# A minibinder for a Burkholderia ubonensis MalT-like TPR region domain-containing protein

Target sequence: MRLCLQRGWLERAKETAAGLAALMPEQPPAPMGSFLETWASWCEVQARLDIATGRSDRAAERLDELKHTFARAGMKYLEARTSLLRALALEQANAHEAASAALEDALRYAQSNGMISSFVDEGEPSLRLLTRWTRDTPDRASIQRAFVDLTCSPRLVR

Starting binder: NKLRRQLIQFIAWLEKFKRALIKKLKKLERILREVEESKEEGEEDGDDDDEIEEIEEAIKQIRKMIKILEDGLEVLEAFAKIYKKKLKKHQ

Structure prediction before any mutation:
Amino acid sequence: MRLCLQRGWLERAKETAAGLAALMPEQPPAPMGSFLETWASWCEVQARLDIATGRSDRAAERLDELKHTFARAGMKYLEARTSLLRALALEQANAHEAASAALEDALRYAQSNGMISSFVDEGEPSLRLLTRWTRDTPDRASIQRAFVDLTCSPRLVR
Amino acid sequence: NKLRRQLIQFIAWLEKFKRALIKKLKKLERILREVEESKEEGEEDGDDDDEIEEIEEAIKQIRKMIKILEDGLEVLEAFAKIYKKKLKKHQ
């Protein structure tokens, strides 16, 4: 009974995504165009649906393409934010080494520019990822200690 | 219990996407007015007509996406009501 309910709403989510896919270009639009932000939001919705349906490796592929699109457009904040989401997808796929590499890409930007709200907005998955990364790579985590401590503060995790 | 939380979280992501689309729609409508005002001042050539058409097409596409999202959210929220006993803080 409850498995049938899950299949029902996931199928409806897929139908919603399919309807959106008919309206979205298959190739990223030109940088700086009005469609870039819309295409980017669409890629994120697709990635999150892939994560929800057990295709976290496919989600990581979509997010890699999106990251490169932001890089070509010179949008470094959005590139770093996309790398954080890609790290979360890879962590859920148990690709921990790749997840750590993607997290470190995001942290390089975050260390110099502040990106705490992006980590807080992802909630517990980002906290779990930061905790595992800190445990597995203590030398690298100590370099970015102040940012990690602030991001993992109980006041900011919601 | 996890399945209910997944549904609520996905509804929230779609609503966030919908709000972003509405924000973008309002921005494009403002830009369209600004471009149309510049054309009335007589400073422009054929590039403004191409820009206006591009903005109008973007507006049309975003309205279609918002409609698809509203329809999809209505269905997903109906599923969430089935879990209403355990989702009462979302009523």

All structures and binding outcomes here come from computational prediction, not measurement.

## Around the target's Trp9

Q: What happens to binding with Glu54Gln, Glu57Lys, Leu76Glu and Phe79Tyr?

A: It is predicted to fall sharply, leaving no reliable pose. In the starting binder, helix 2 residues Leu76 and Phe79 rest on target Trp9, while positions 54 and 57 make no steady contact. Putting a charge against that ring may be costly, though no substitution is tested alone.

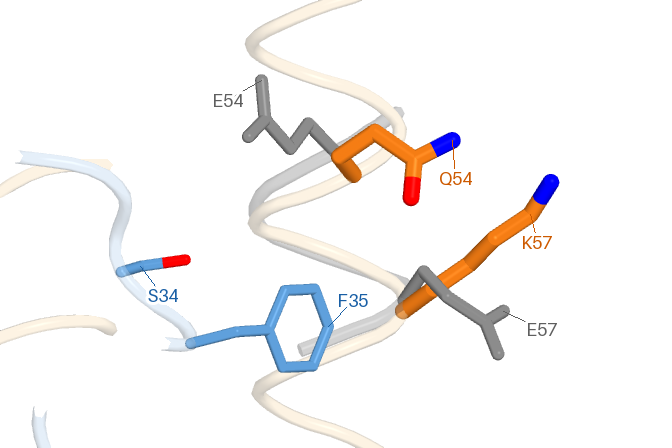
Glu57Lys and Glu54Gln overlaid on the earlier pose near target Ser34 and Phe35, with old side chains gray, new ones orange and target residues blue. These views use one predicted model apiece and draw its polar contacts as dashes; only those that persist from model to model count as bonds in the text.

Q: Briefly: Leu3His, Gln6Phe, Leu7Arg and Tyr83Asn, and binding?

A: Little predicted effect. On helix 1, His3 keeps target Gln6, Arg7 keeps target Trp9, and Phe6 adds target Ala52. Asn83 lets go of target Leu5. The starting binder remains the current lead.

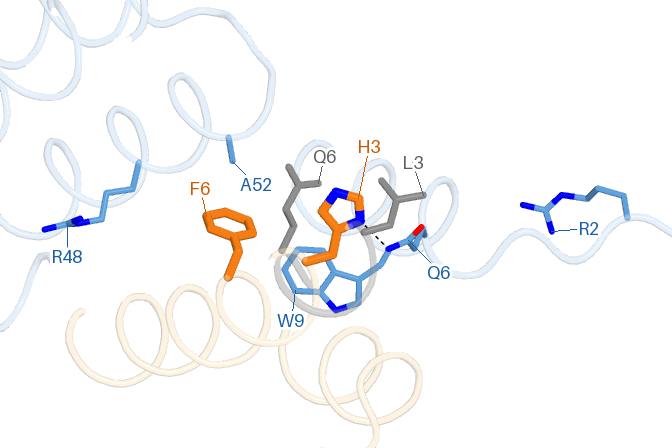
Gln6Phe and Leu3His beside target Gln6, Trp9 and Ala52.

Q: Does a variant with Leu7Ser, Leu21Asn, Lys64Phe and Phe79Asn retain, exceed or fall short of the current lead's binding?

A: It is predicted to fall far short and cannot be placed confidently. Small polar residues replace greasy ones that meet target Trp9 (Leu7, Phe79) and Thr38 (Leu21), plausibly removing too much packing. Lys64 only grazes target Leu23 to begin with.

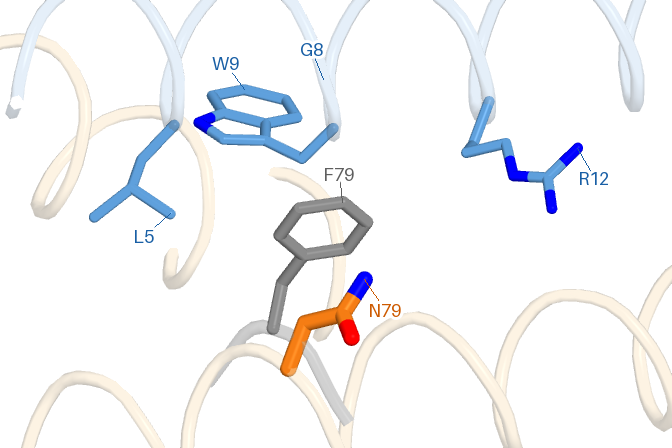
Phe79Asn overlaid on the earlier pose near target Gly8 and Trp9.

## Around the target's Leu20 and Trp42

Q: Do Gln6Glu, Phe17Trp and Ile68Phe weaken or strengthen the association?

A: They weaken it greatly in the prediction, with no dependable pose. Phe17 sits against target Leu20, Ser41 and Trp42, and Ile68 against target Gly19 and Leu20, so larger rings may crowd this patch. Glu6 also brings charge near target Trp9.

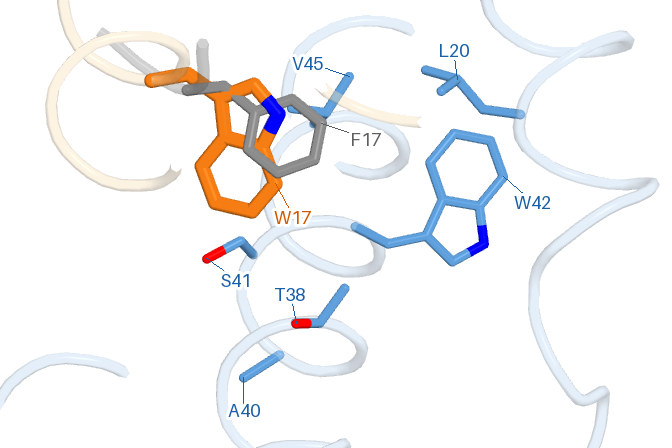
Phe17Trp overlaid on the earlier pose near target Leu20, Ser41 and Trp42.

Q: Should I prioritize Gln6Ile, Leu7Met, Ala58Gln and Met65Ala?

A: No, predicted binding falls. Positions 6 and 7 border target Trp9, position 58 has no steady partner, and Met65 covers target Leu20, Leu23 and Met24. The variant's pose is too uncertain to show which change matters.

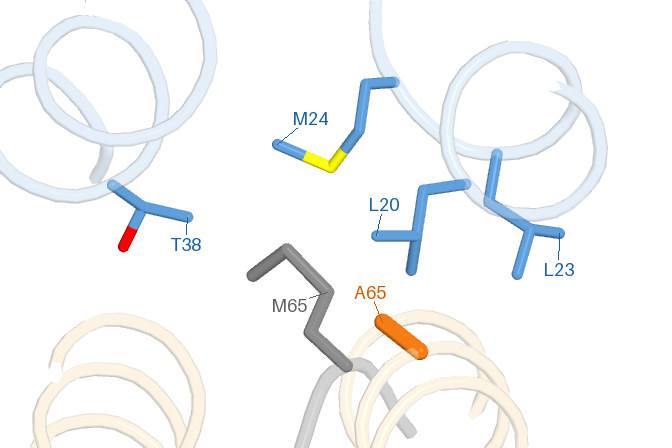
Met65Ala beside target Leu20, Leu23 and Met24.

Q: What happens to binding with Phe17Leu?

A: It likely rises a great deal, and this variant becomes the current lead. Leu17, on helix 1, keeps target Ser41 and Trp42 and trades target Leu20 for Val45. A smaller, branched side chain seems to fit here better than a ring.

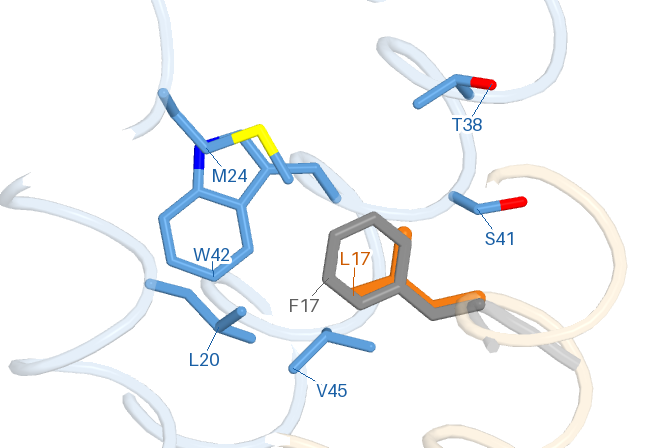
Phe17Leu near target Ser41, Trp42 and Val45, with the old binder overlaid on the new pose.

## The target's Thr38 patch and the flanking contacts

Q: Briefly: Leu7Met, Ala20Leu and Lys24Gln, and binding?

A: Predicted binding improves, and all three carry forward. Met7 stays on target Trp9 and Gln24 on target Phe35. Leu20 offers target Glu37 and Thr38 more nonpolar surface than alanine does, which may outweigh a lost backbone hydrogen bond to Thr38. The credit cannot be divided.

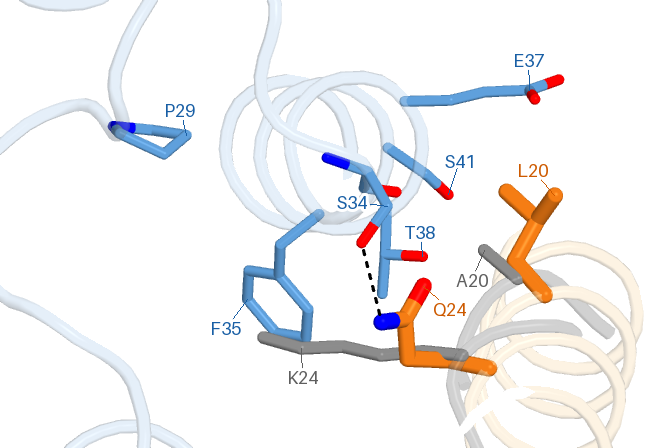
Ala20Leu and Lys24Gln beside target Phe35, Glu37 and Thr38.

Q: With Met7Asn, Met65Gln and Phe79Met, is the current lead's binding retained, exceeded or missed?

A: It is missed by a wide predicted margin. Asn7 still touches target Trp9 and Gln65 target Leu20, Leu23 and Met24, but these polar amides may suit greasy partners poorly, despite Gln65 hydrogen bonding to the Leu23 backbone. Met79 loses target Leu5 and Arg12.

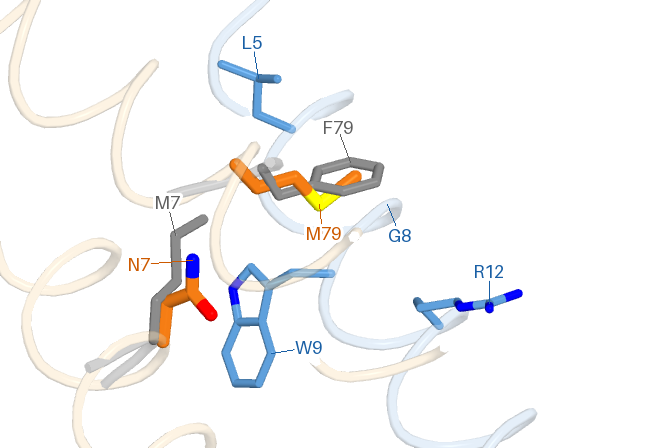
Phe79Met and Met7Asn beside target Leu5, Gly8, Trp9 and Arg12.

Q: Does Leu20Glu weaken or strengthen the association?

A: It is expected to weaken it severely, and no credible pose remains. The binder's Leu20 lies against target Glu37 and Thr38, so glutamate probably sets one negative charge against another while giving up nonpolar packing.

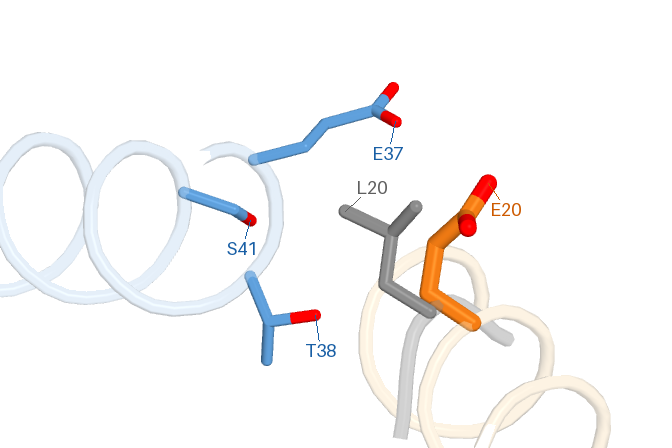
Leu20Glu overlaid on the earlier pose near target Glu37 and Thr38.

Q: Is Lys86Gln worth prioritizing?

A: Not particularly, as predicted binding hardly moves. Lys86, near the end of helix 2, leans on target Leu5, whereas glutamine merely brushes target Met1 and Leu5. This edge contact appears dispensable.

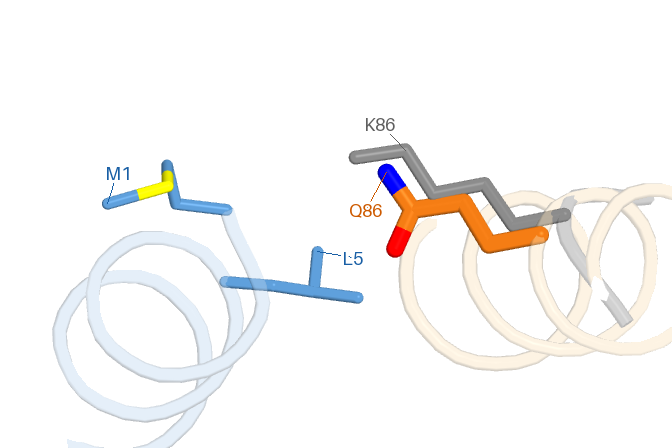
Lys86Gln beside target Met1 and Leu5.

Q: What do Leu20Phe, Ile68Val, Val75Lys and Phe79Asn do to binding?

A: They likely lower it. Phe20 adds target Ser41, and Val68 keeps target Gly19 and Leu20. However, Asn79 loses most of phenylalanine's hold around target Trp9, and Lys75 brings positive charge against target Arg12. Either could contribute.

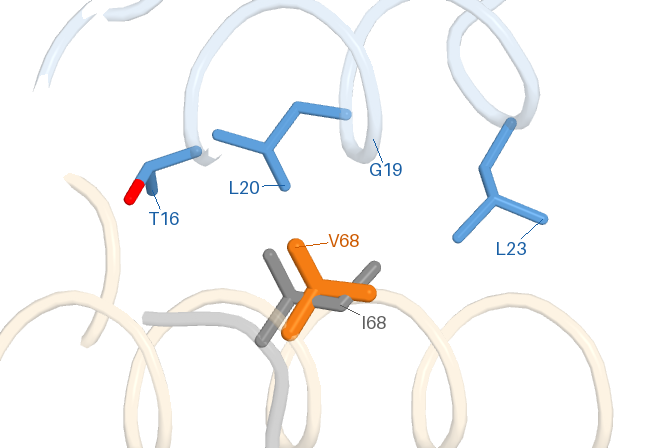
Ile68Val beside target Gly19 and Leu20.

Q: Briefly: Phe10Ile, Leu17Phe and Gln61Leu, and binding?

A: A large predicted loss. Ile10 gives up target Ala13, Val45 and Arg48, while Leu61 settles on target Leu23. The restored Phe17 reaches target Leu20 and Thr38 but loses Met24. That reversal is a likely cause, given leucine's advantage when tested alone.

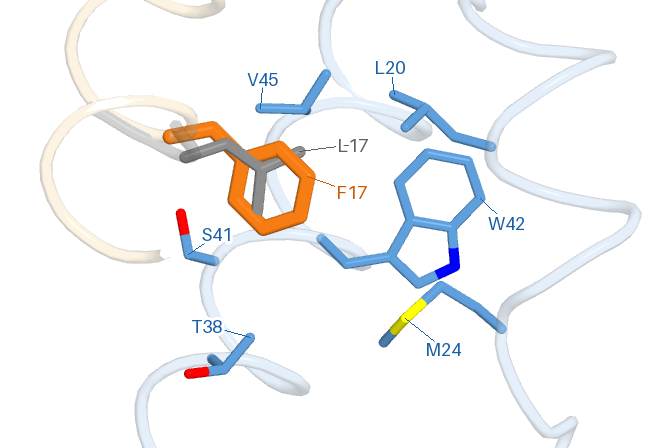
Leu17Phe among target Leu20, Met24, Thr38, Ser41 and Trp42.

## The target's Arg48 face and the rim

Q: Do Gln6Tyr, Gln9Met, Trp13Ala and Met65Ala leave binding above, below or level with the current lead?

A: Above it, by prediction, so all four carry forward. Where Gln6 barely meets the target, Tyr6 packs against target Ile51, Ala52 and Gln92 and hydrogen bonds to Gln92. Met9 takes over target Arg48 from Trp13, perhaps using the vacated room, and Ala13 meets target Val45. Ala65 sheds most of methionine's packing, which this combination evidently tolerates.

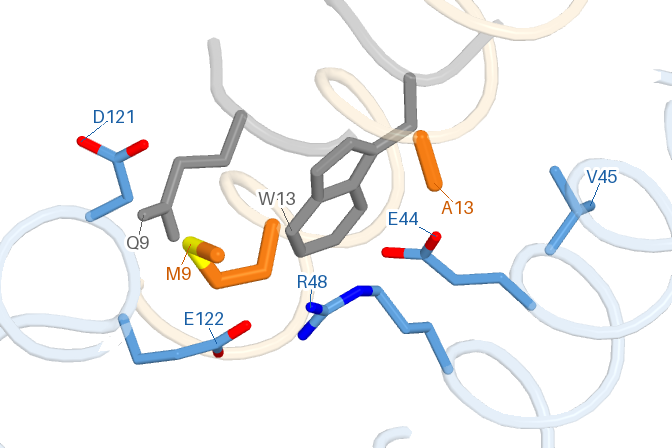
Trp13Ala and Gln9Met beside target Val45, Arg48 and Asp121.

Q: Do Lys27Asp, Gln61Lys and Phe79Lys weaken or strengthen the association?

A: Neither, according to the prediction, so they are not kept. Asp27 drops a faint contact with target Ser34, and Lys61 rests on target Leu23. Lys79 keeps target Gly8 and Trp9, possibly because its long carbon chain can stand in for the ring.

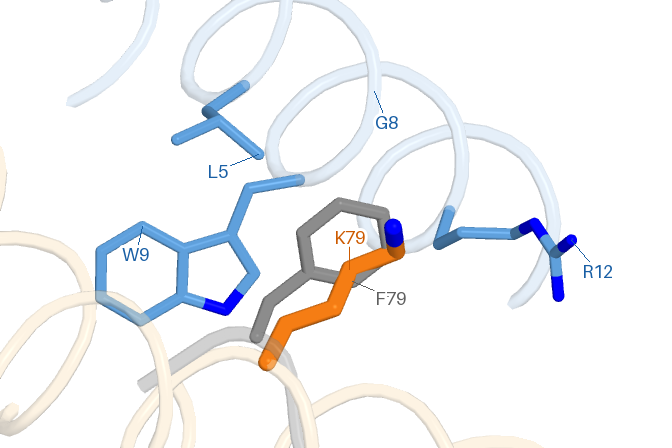
Phe79Lys beside target Gly8 and Trp9.

Q: Should I prioritize Leu3Met, Glu44Gly and Lys86Tyr?

A: There is no particular reason to, as computed binding is about the same. Met3 keeps target Gln6 and Leu10, and loop position 44 still makes no steady contact. Tyr86 adds target Met1 and Arg2 to Leu5, without evident benefit.

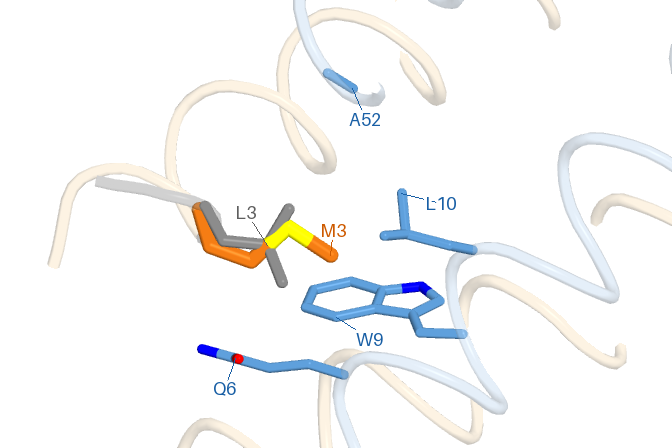
Leu3Met beside target Gln6 and Leu10.

Q: What happens to binding with Arg5His?

A: It likely stays put. Arg5 forms a salt bridge with target Glu124 but sits near the like charge of target Arg128. His5 instead hydrogen bonds to the backbone of target Glu122 and touches target Pro125. These exchanges may cancel, and arginine stays.

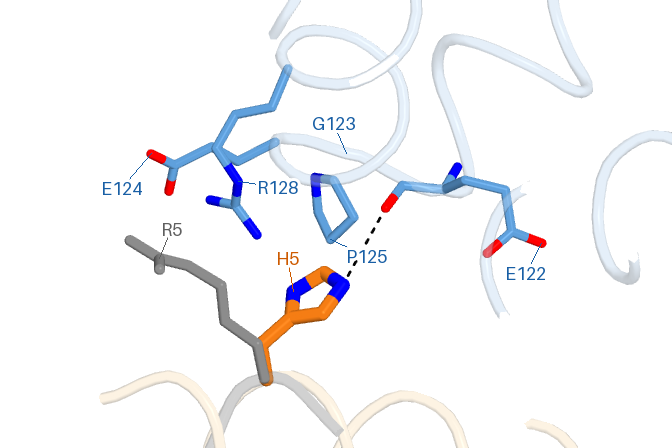
Arg5His beside target Glu122, Glu124, Pro125 and Arg128.

Q: Briefly: Leu3Met, Phe10Ile, Ala58Gln and Gln61Lys, and binding?

A: No clear predicted effect. Ile10 keeps target Arg48 and Leu49 but loses Ala13 and Val45, and Met3 loses target Leu10. Lys61 meets target Leu23, while Gln58 has no steady partner. The contacts do not explain why these losses cost so little.

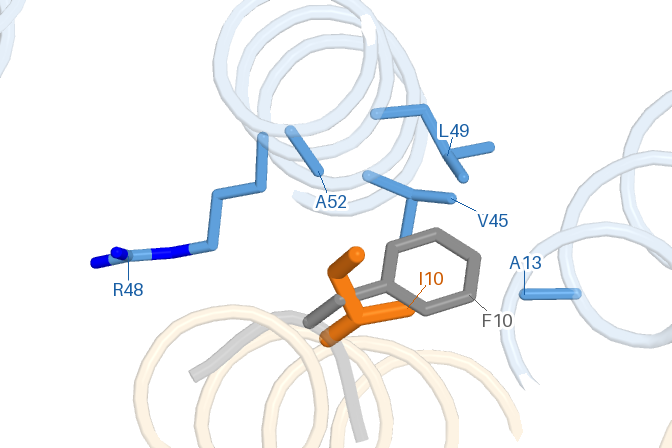
Phe10Ile beside target Ala13, Val45, Arg48 and Leu49.

## What this target wants

The best design comes from the Gln6Tyr step. It is predicted to bind far better than the start, with a confidently modelled interface, and also carries Leu7Met, Gln9Met, Trp13Ala, Phe17Leu, Ala20Leu, Lys24Gln and Met65Ala.

Final binder: NKLRRYMIMFIAALEKLKRLLIKQLKKLERILREVEESKEEGEEDGDDDDEIEEIEEAIKQIRKAIKILEDGLEVLEAFAKIYKKKLKKHQ

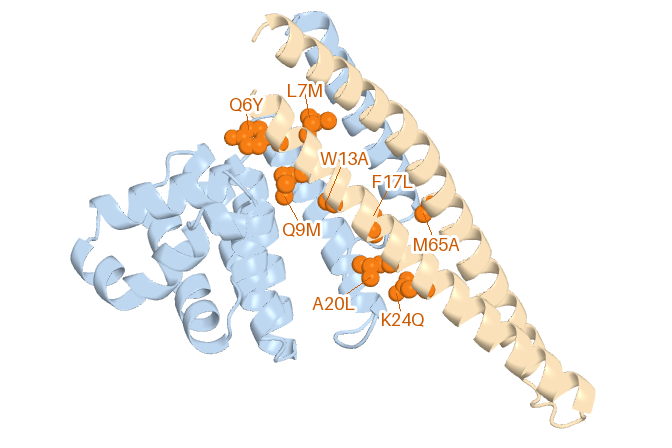
The final complex, with the target pale blue, the binder pale orange and side chains changed from the start as orange spheres.

The predictions favor a largely nonpolar face on two helices. The clearest preferences are leucine over phenylalanine at binder position 17, against target Ser41, Trp42 and Val45, and leucine over glutamate at position 20, beside target Glu37.

Other support comes from grouped substitutions. It favors Tyr6 reaching target Gln92, Met9 on target Arg48 with a small residue at 13, and Gln24 by target Phe35 and Thr38. Met7, Leu76 and Phe79 surround target Trp9, though lysine can serve at 79. Phe10 covers target Val45 and Leu49, with isoleucine tolerated in one combination, and Ile68 covers target Leu20.

Binder positions 3, 5 and 86 appear flexible. The predictions argue against an acid at 20 and a ring at 17 and, less certainly, against short polar or acidic side chains at 7, 76 and 79.